Editing an antibody against the spore protein Tlp

A surface rich in charged and polar side chains is comfortable in water, and a binder must repay the cost of displacing that water. This is the problem posed by Tlp, a small, acid-soluble spore protein from Bacillales, whose largely helical site mixes such residues with a few hydrophobic ones. The binder is an antibody Fv. All structures and binding effects described here are computed predictions, not measurements.

Target sequence: MTKHNQPKPDDRSDNVEKLQDNIQNTIENMEEAEASMETASEEQKQAIQQKNERRRESIKGMREEASDEAHDH

Starting design: VH: QVQLRESGPGLVKPSQTLSLTCTVSGDLDPDDLYSWNWIRQRPGRGLEWIGYINFIGLTRYNPSLRSRIAISLETAKNQLSLRLSSVSAADTAIYYCARITIIFMGTGVIKEMEFWGQGTLVTVSS VL: DIQMTQSPSSLSASVGDRVTITCRASHNISPKLNWYQQKPGKAPKLLIYARSNLKSGVPSRFSGSGSRTDFTLTISSLQPEDFAAYYCQQTTGRQTTFGQGTRLEIK

Folding the sequences together gives this model.
């Protein structure tokens, strides 16, 4: 009676798209943070710089993961 | 080394749609974050950015031209396309494709446009 | 939209001269400004990115400076191959805008 033994779509393709979307959003967040430093106190500038350093590292990690996902199929 | 080459008709009639293709070739670094841009240069004028499509298919257009622009990417063919609708003599120009590469410098985002095609002249005339 | 205004629109100079071209933005864009050289019949060539960073292969007589809204391209000792058009470009956010250009002519 059950007819749906169809395999699901390849989740790795969806994962690459999600990683790429996250990379783009993170880049935009870095740009917005840079713009806000014009009116920021020295303490706020330091916090923004630390967040952007983490964002840069996160982008590097996501690009490595996206590359690994693309090659593993 | 990334190489870009524009192609398309050299002559387009008024009110028609201008359609151009940019073929991307060469050694593409998969770690690069980039956008594919169209720029034009009207006779006697400077450079005018038309718009881009980036590595996730996100488009951004020059607001003054936005209602008439469509940019698309055919990944399987490594081809970038520009369509500009309802053209007039004012759209006569040399059209360039170019790539912006995103570079992270410290905590900042830097964009450079190092790679350009040689350009293609499109004349709009009856 | 961020407007970019270059000055002068044209400039005559001799080989060996020090040349300064300026670019003014309607908003603070620092440091997201590039400089390009364009020779007749050719595509623009990137000289400087992010205000002051010289692109590999570009002669050291080219330099960039400025802050906030005011930016300068300097050629310290003009050479015959430097006669060309020059453009600034802002790259903040979702758009990019070129200045209208400066034509650098001999004599």

Numbering runs sequentially along each chain. Antibody residues are labelled heavy or light, and unlabelled residues belong to the target. Each variant is built on and compared with the reference, the best design so far.

1. Heavy F104Y adds a hydroxyl to a CDR-H3 ring that lies against I27, M30, R56 and I59, and whose backbone hydrogen-bonds to R56. Should the binder carry this edit, its predicted affinity will fall sharply. The variant cannot be placed reliably on the target, so there are no new contacts to read. Plausibly, this largely hydrophobic patch accommodates a hydroxyl poorly.

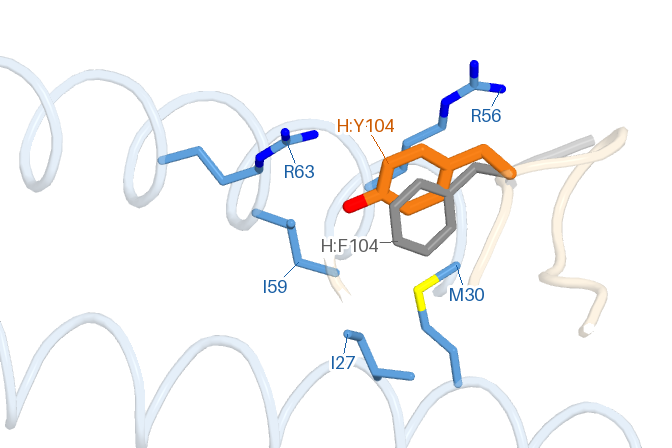
Heavy F104Y near I27, M30, R56 and I59, with the old side chain gray, the new one orange and target residues blue. Throughout, dashed lines are the polar contacts of just the one model drawn; some don't hold up in repeat predictions, and the text doesn't count them.

2. Heavy I56N replaces a CDR-H2 isoleucine that rests on Q20 and Q24. This form of the binder is predicted to grip the target much more tightly, and it becomes the reference. The asparagine keeps both contacts and adds a hydrogen bond to D21, while heavy F55 now reaches I27. An amide probably suits these polar neighbours because it replaces some of the hydrogen bonds they lose with water.

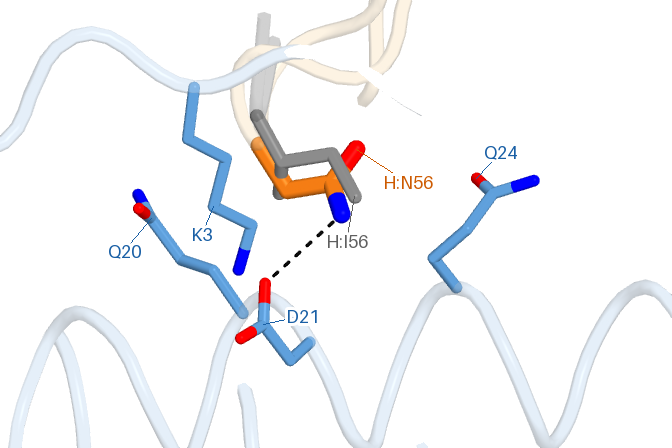
Heavy I56N with Q20, D21 and Q24.

3. Heavy D31G and heavy G108R come together. The CDR-H1 aspartate holds R63 through its backbone, and the CDR-H3 glycine only grazes E34. The predicted verdict is a gain, and both edits enter the reference. Heavy G31 keeps the backbone bond, and heavy R108 lies against E34. Heavy D29 and P30 pick up S67 and A70, respectively, though heavy F104 and T107 give up some contacts. Loop flexibility or charge complementarity could be responsible, but neither edit is tested alone.

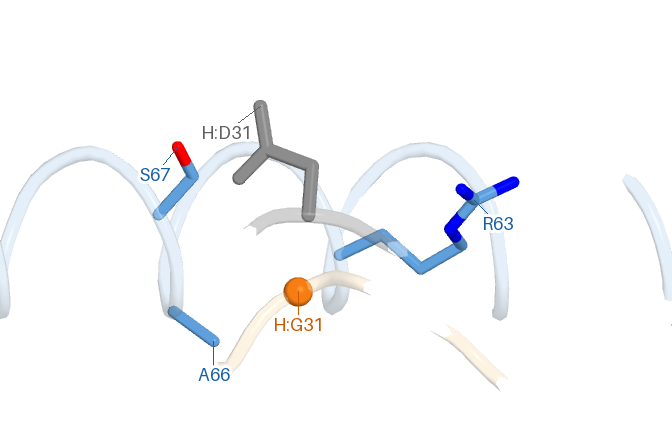
Heavy D31G near R63, A66 and S67, with the old binder laid onto the new pose.

4. Heavy T107N and heavy V109A alter CDR-H3, where the threonine touches N52 and E53 and the valine covers I27, M30 and E31. The variant shows far poorer predicted binding. The asparagine makes hydrogen bonds with N52 and E53, but the alanine offers only a backbone bond to E34. The lost hydrophobic cover may outweigh the new polar contacts, although the edits cannot be separated.

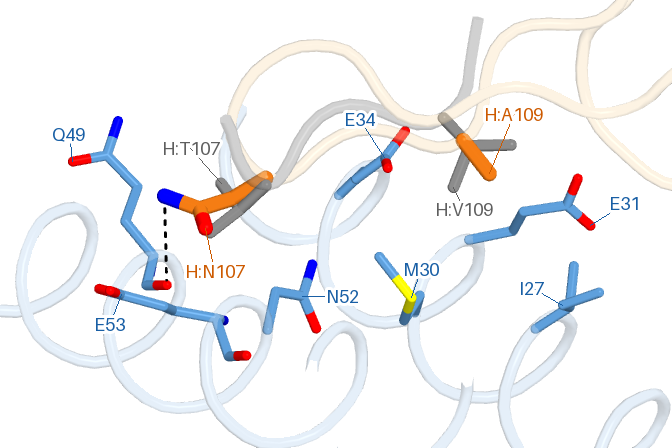
Heavy T107N and V109A with I27, M30, E31, E34, N52 and E53.

5. Heavy L58K puts a positive charge in place of a CDR-H2 leucine that leans on Q24. We'd expect binding on par with the reference, which stays as it is. The lysine trades the Q24 contact for a salt bridge to E28. Exposed ion pairs often yield little, since both partners are already well hydrated, so the trade may simply be even.

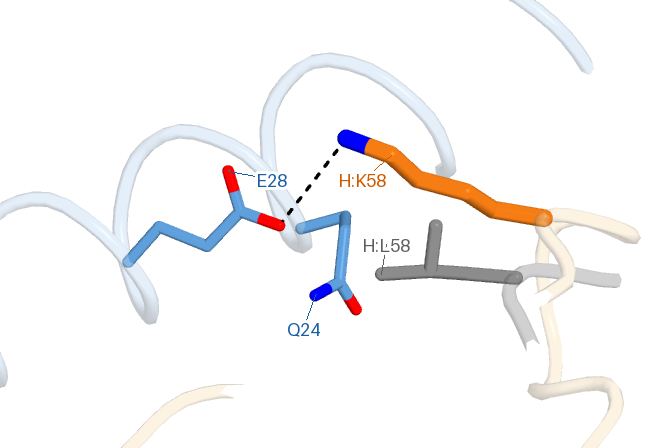
Heavy L58K with Q24 and E28.

6. Heavy N56L accompanies light N28G and K32R. Heavy N56 touches Q20 and Q24 and bonds to D21, light N28 brushes E38, and light K32 pairs with E34. In this variant, the modelled interaction is greatly weakened. The leucine contacts only Q20, the glycine has no lasting partner, and the arginine switches to E31. Heavy D29 also loses S67. Losing the D21 bond is a likely contributor, consistent with variant 2, but the light edits may share the cost.

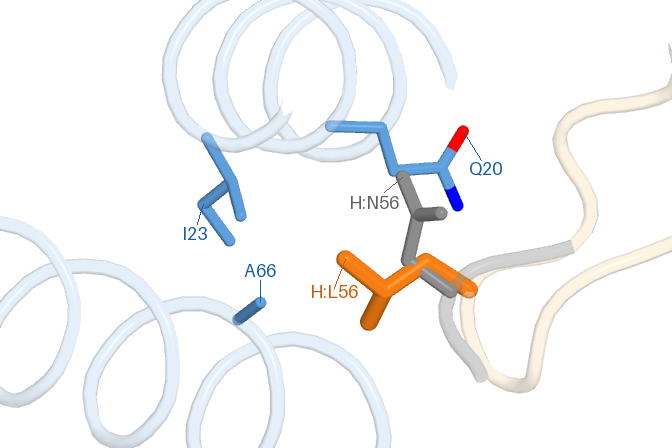
Heavy N56L near Q20, I23 and A66, with the old binder laid onto the new pose.

7. Heavy F55L, heavy R108I and light G93P are combined. The phenylalanine spans Q20, I23, Q24 and I27, the arginine lies against E34, and the glycine just reaches E31. With these edits, predicted affinity falls. The leucine retains only Q20, while the isoleucine and proline touch E34 and E31, respectively. The salt bridge from heavy R60 to E28 disappears. Leucine may be too small to replace the ring, though that is only one possible cause.

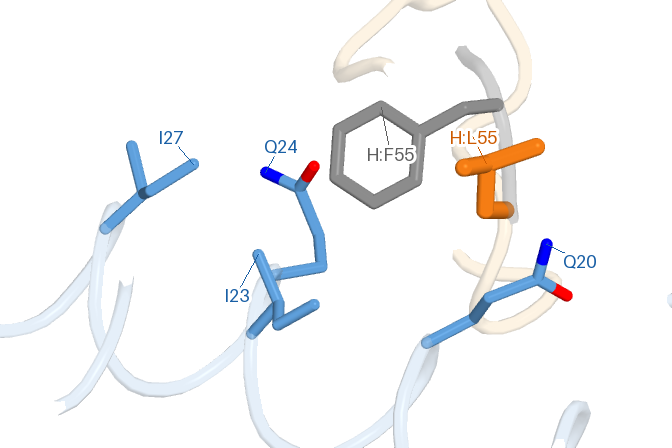
Heavy F55L with Q20, I23, Q24 and I27.

8. Light S30L changes a CDR-L1 serine with no persistent target contact. This form is predicted to grip about as tightly as the reference, and the edit is set aside. The leucine finds no partner either, which probably explains the indifference. A backbone bond appears between heavy V109 and E34 without evident benefit.

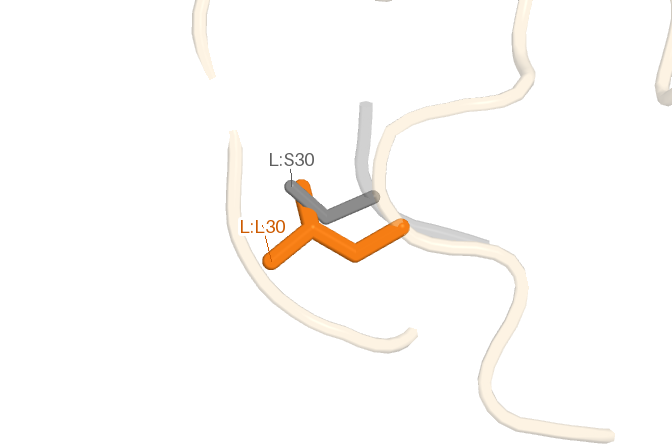
Light S30L, with no target residue close enough to be drawn.

9. Heavy L33D and heavy V109H make two hydrophobic positions polar. The CDR-H1 leucine rests against R63, and the valine covers I27, M30 and E31. The computed verdict is a large loss. No dependable bound arrangement emerges, so contacts cannot explain it. Burying an aspartate could be costly, as could fitting a bulky histidine into the valine's space.

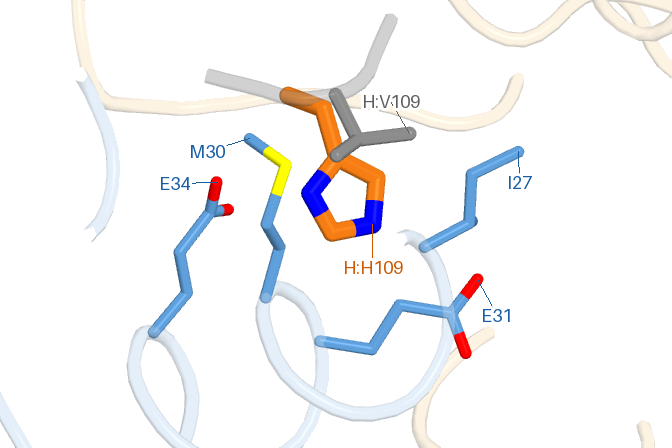
Heavy V109H near I27, M30, E31 and E34.

10. Heavy D29Y and heavy L33M both edit CDR-H1, where the aspartate hydrogen-bonds to S67 and the leucine touches R63. Predicted binding is essentially unchanged, and neither edit is kept. The tyrosine has no steady partner, whereas the methionine reaches I23 and I27 as well as R63. Heavy D32 also gains a salt bridge to R63. These gains and losses may cancel.

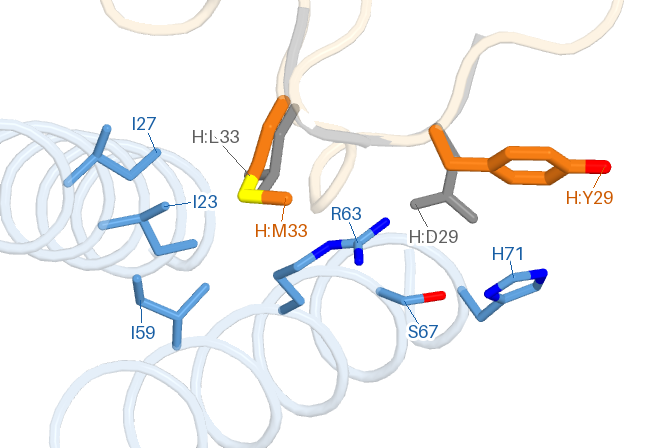
Heavy L33M and D29Y with I23, I27, R63 and S67.

11. Light R94K swaps a CDR-L3 arginine that forms salt bridges with E28 and E32. We'd expect binding to match the reference, which is retained. The lysine holds neither glutamate, while heavy R108 and V109 gain backbone bonds to E34. Either those bonds compensate, or the original salt bridges contribute little.

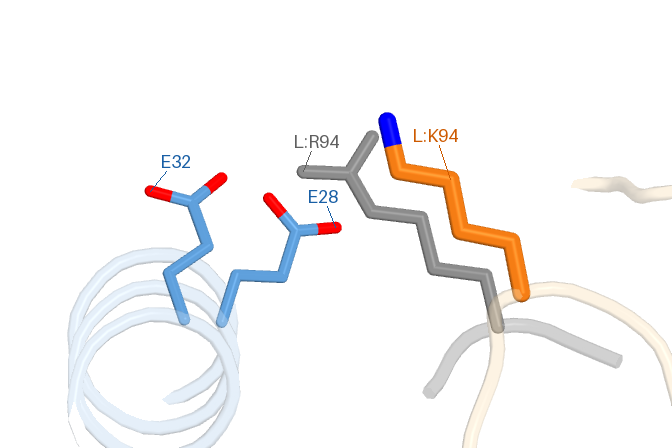
Light R94K with E28 and E32.

12. Heavy T107S joins light S30L and T92S. The threonine touches N52 and E53, and neither light residue has a regular partner. The modelled interaction is strengthened, and all three edits pass into the reference. Heavy S107 touches Q49 and makes backbone hydrogen bonds with N52 and E53, while the light positions stay out of contact. Heavy F104 regains I27, and heavy V109 bonds to E34. The smaller serine may let the loop settle closer. Light S30L was neutral alone, but the other two edits are never separated.

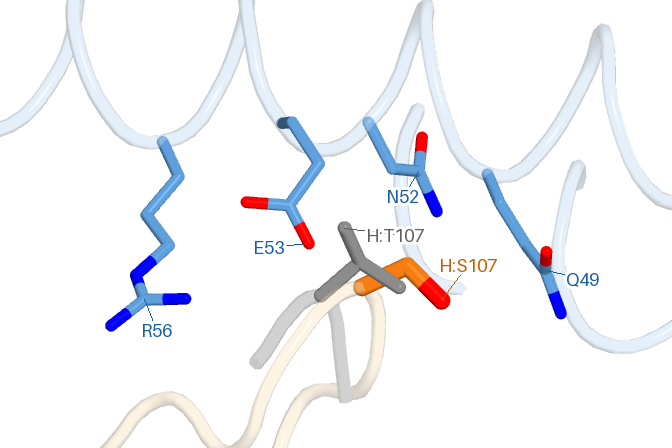
Heavy T107S with Q49, N52, E53 and R56.

13. Heavy L33R and heavy R108L exchange side-chain types. The leucine sits against I23 and R63, and the arginine now forms a salt bridge with E34. Should the binder carry both edits, its affinity is expected to drop. Heavy R33 brings a positive charge close to R63, and heavy L108 touches E34 but cannot pair with its charge. Heavy D29 and P30 also lose contacts. Repulsion and the missing salt bridge are both reasonable explanations.

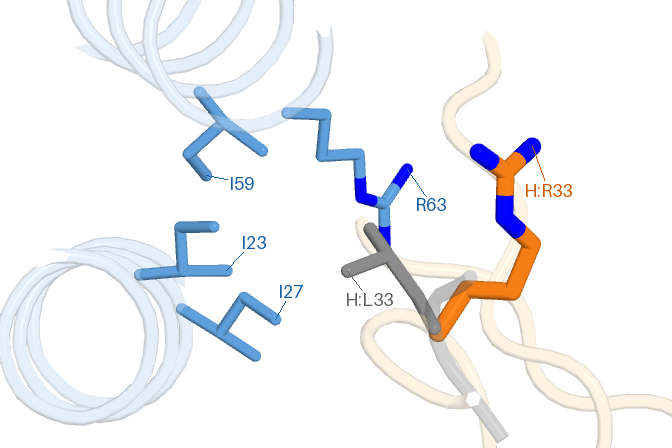
Heavy L33R with I23, I27, I59 and R63.

14. Heavy S35Y, light G93S and light Q95S change three residues that make no consistent contact with the target. This form is predicted to hold on just as tightly, so the reference stands. The tyrosine gains a hydrogen bond to Q24, and both serines remain unengaged. The new bond may do little more than replace one with water.

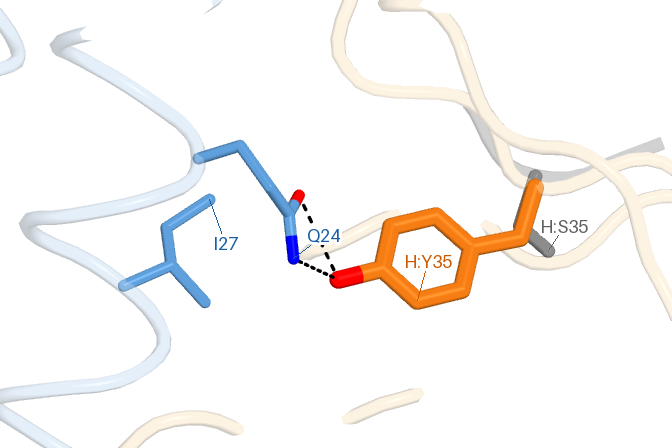
Heavy S35Y with Q24 and I27.

15. Heavy F104Y returns, now with heavy S107L. The phenylalanine contacts I27, M30, R56 and I59, and the serine touches Q49 and has backbone bonds with N52 and E53. The predicted verdict is a large loss. The tyrosine keeps M30 and R56 but loses both isoleucines. The leucine touches Q49, E53 and R56 without the backbone bonds, and heavy R108 loses its salt bridge. Variant 1 suggests the tyrosine could be enough to explain this, leaving the leucine's share uncertain.

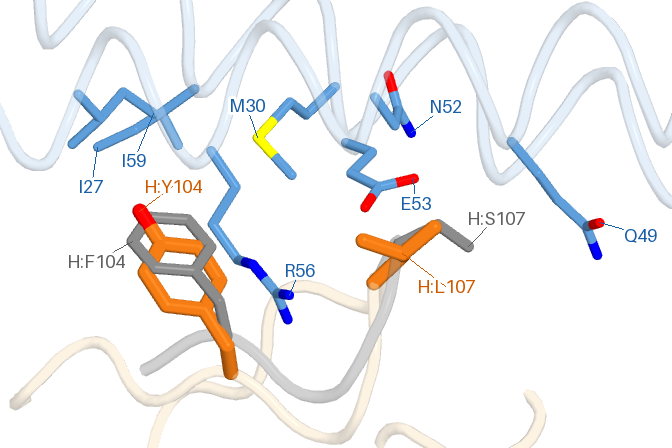
Heavy S107L and F104Y with I27, M30, N52, E53, R56 and I59.

16. Heavy G31L, S107K and V109L enlarge three residues. The glycine's backbone holds R63, the serine engages Q49, N52 and E53, and the valine covers I27, M30 and E31 while bonding to E34. The variant shows far poorer predicted binding and is not kept. Heavy L31 moves to A66 and S67, heavy K107 retains only Q49, and heavy L109 keeps I27 and the E34 bond. The added bulk probably pushes the loops out of register, though no edit can be singled out.

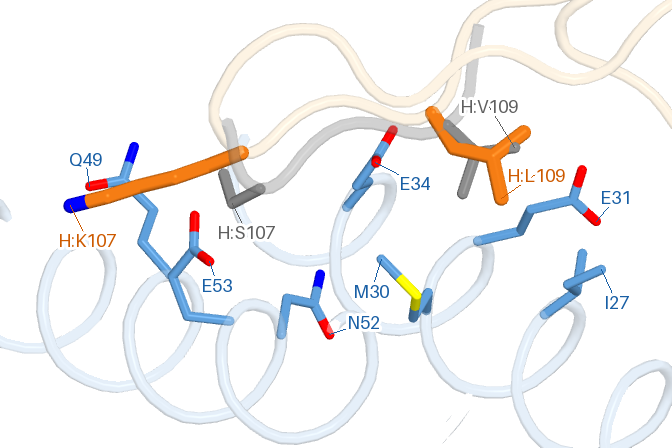
Heavy V109L and S107K with I27, M30, E31, E34, Q49, N52 and E53.

The best design overall is variant 12, which is predicted to bind far better than the start and has a confidently modelled interface. It carries heavy D31G, I56N, T107S and G108R, with light S30L and T92S.

Final design: VH: QVQLRESGPGLVKPSQTLSLTCTVSGDLDPGDLYSWNWIRQRPGRGLEWIGYINFNGLTRYNPSLRSRIAISLETAKNQLSLRLSSVSAADTAIYYCARITIIFMGSRVIKEMEFWGQGTLVTVSS VL: DIQMTQSPSSLSASVGDRVTITCRASHNILPKLNWYQQKPGKAPKLLIYARSNLKSGVPSRFSGSGSRTDFTLTISSLQPEDFAAYYCQQTSGRQTTFGQGTRLEIK

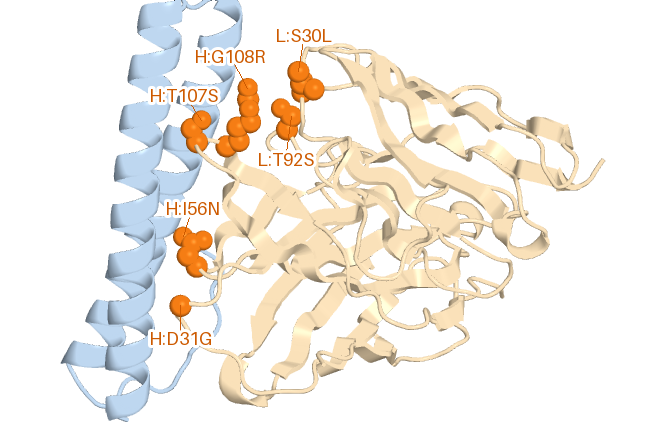
The whole final complex, with the target pale blue, the binder pale orange and side chains that differ from the start as orange spheres.

The predictions favor a hydrophobic centre supplied by the heavy chain, with well-matched polar groups around it. The patch formed by I23, I27, M30 and I59 is covered by phenylalanines at heavy 55 and 104, valine at heavy 109, the untested heavy I102, and leucine or perhaps methionine at heavy 33. Around it, the clearest preference is asparagine at heavy 56, facing D21. With less certainty, the models favor small residues at heavy 31 and 107, where the backbone makes the bonds, and arginine at heavy 108 beside E34. Heavy R60 and K111 and light K32 and R68 pair with further glutamates, though their individual worth is unknown.

The predictions argue most directly against tyrosine at heavy 104. On evidence from combined edits, they also disfavor charge at heavy 33, a smaller side chain at heavy 55, a return to a hydrophobic one at heavy 56, bulk at heavy 107, and replacing the valine at heavy 109. An extra salt bridge or hydrogen bond at the edge is not, by itself, a reason to expect tighter binding.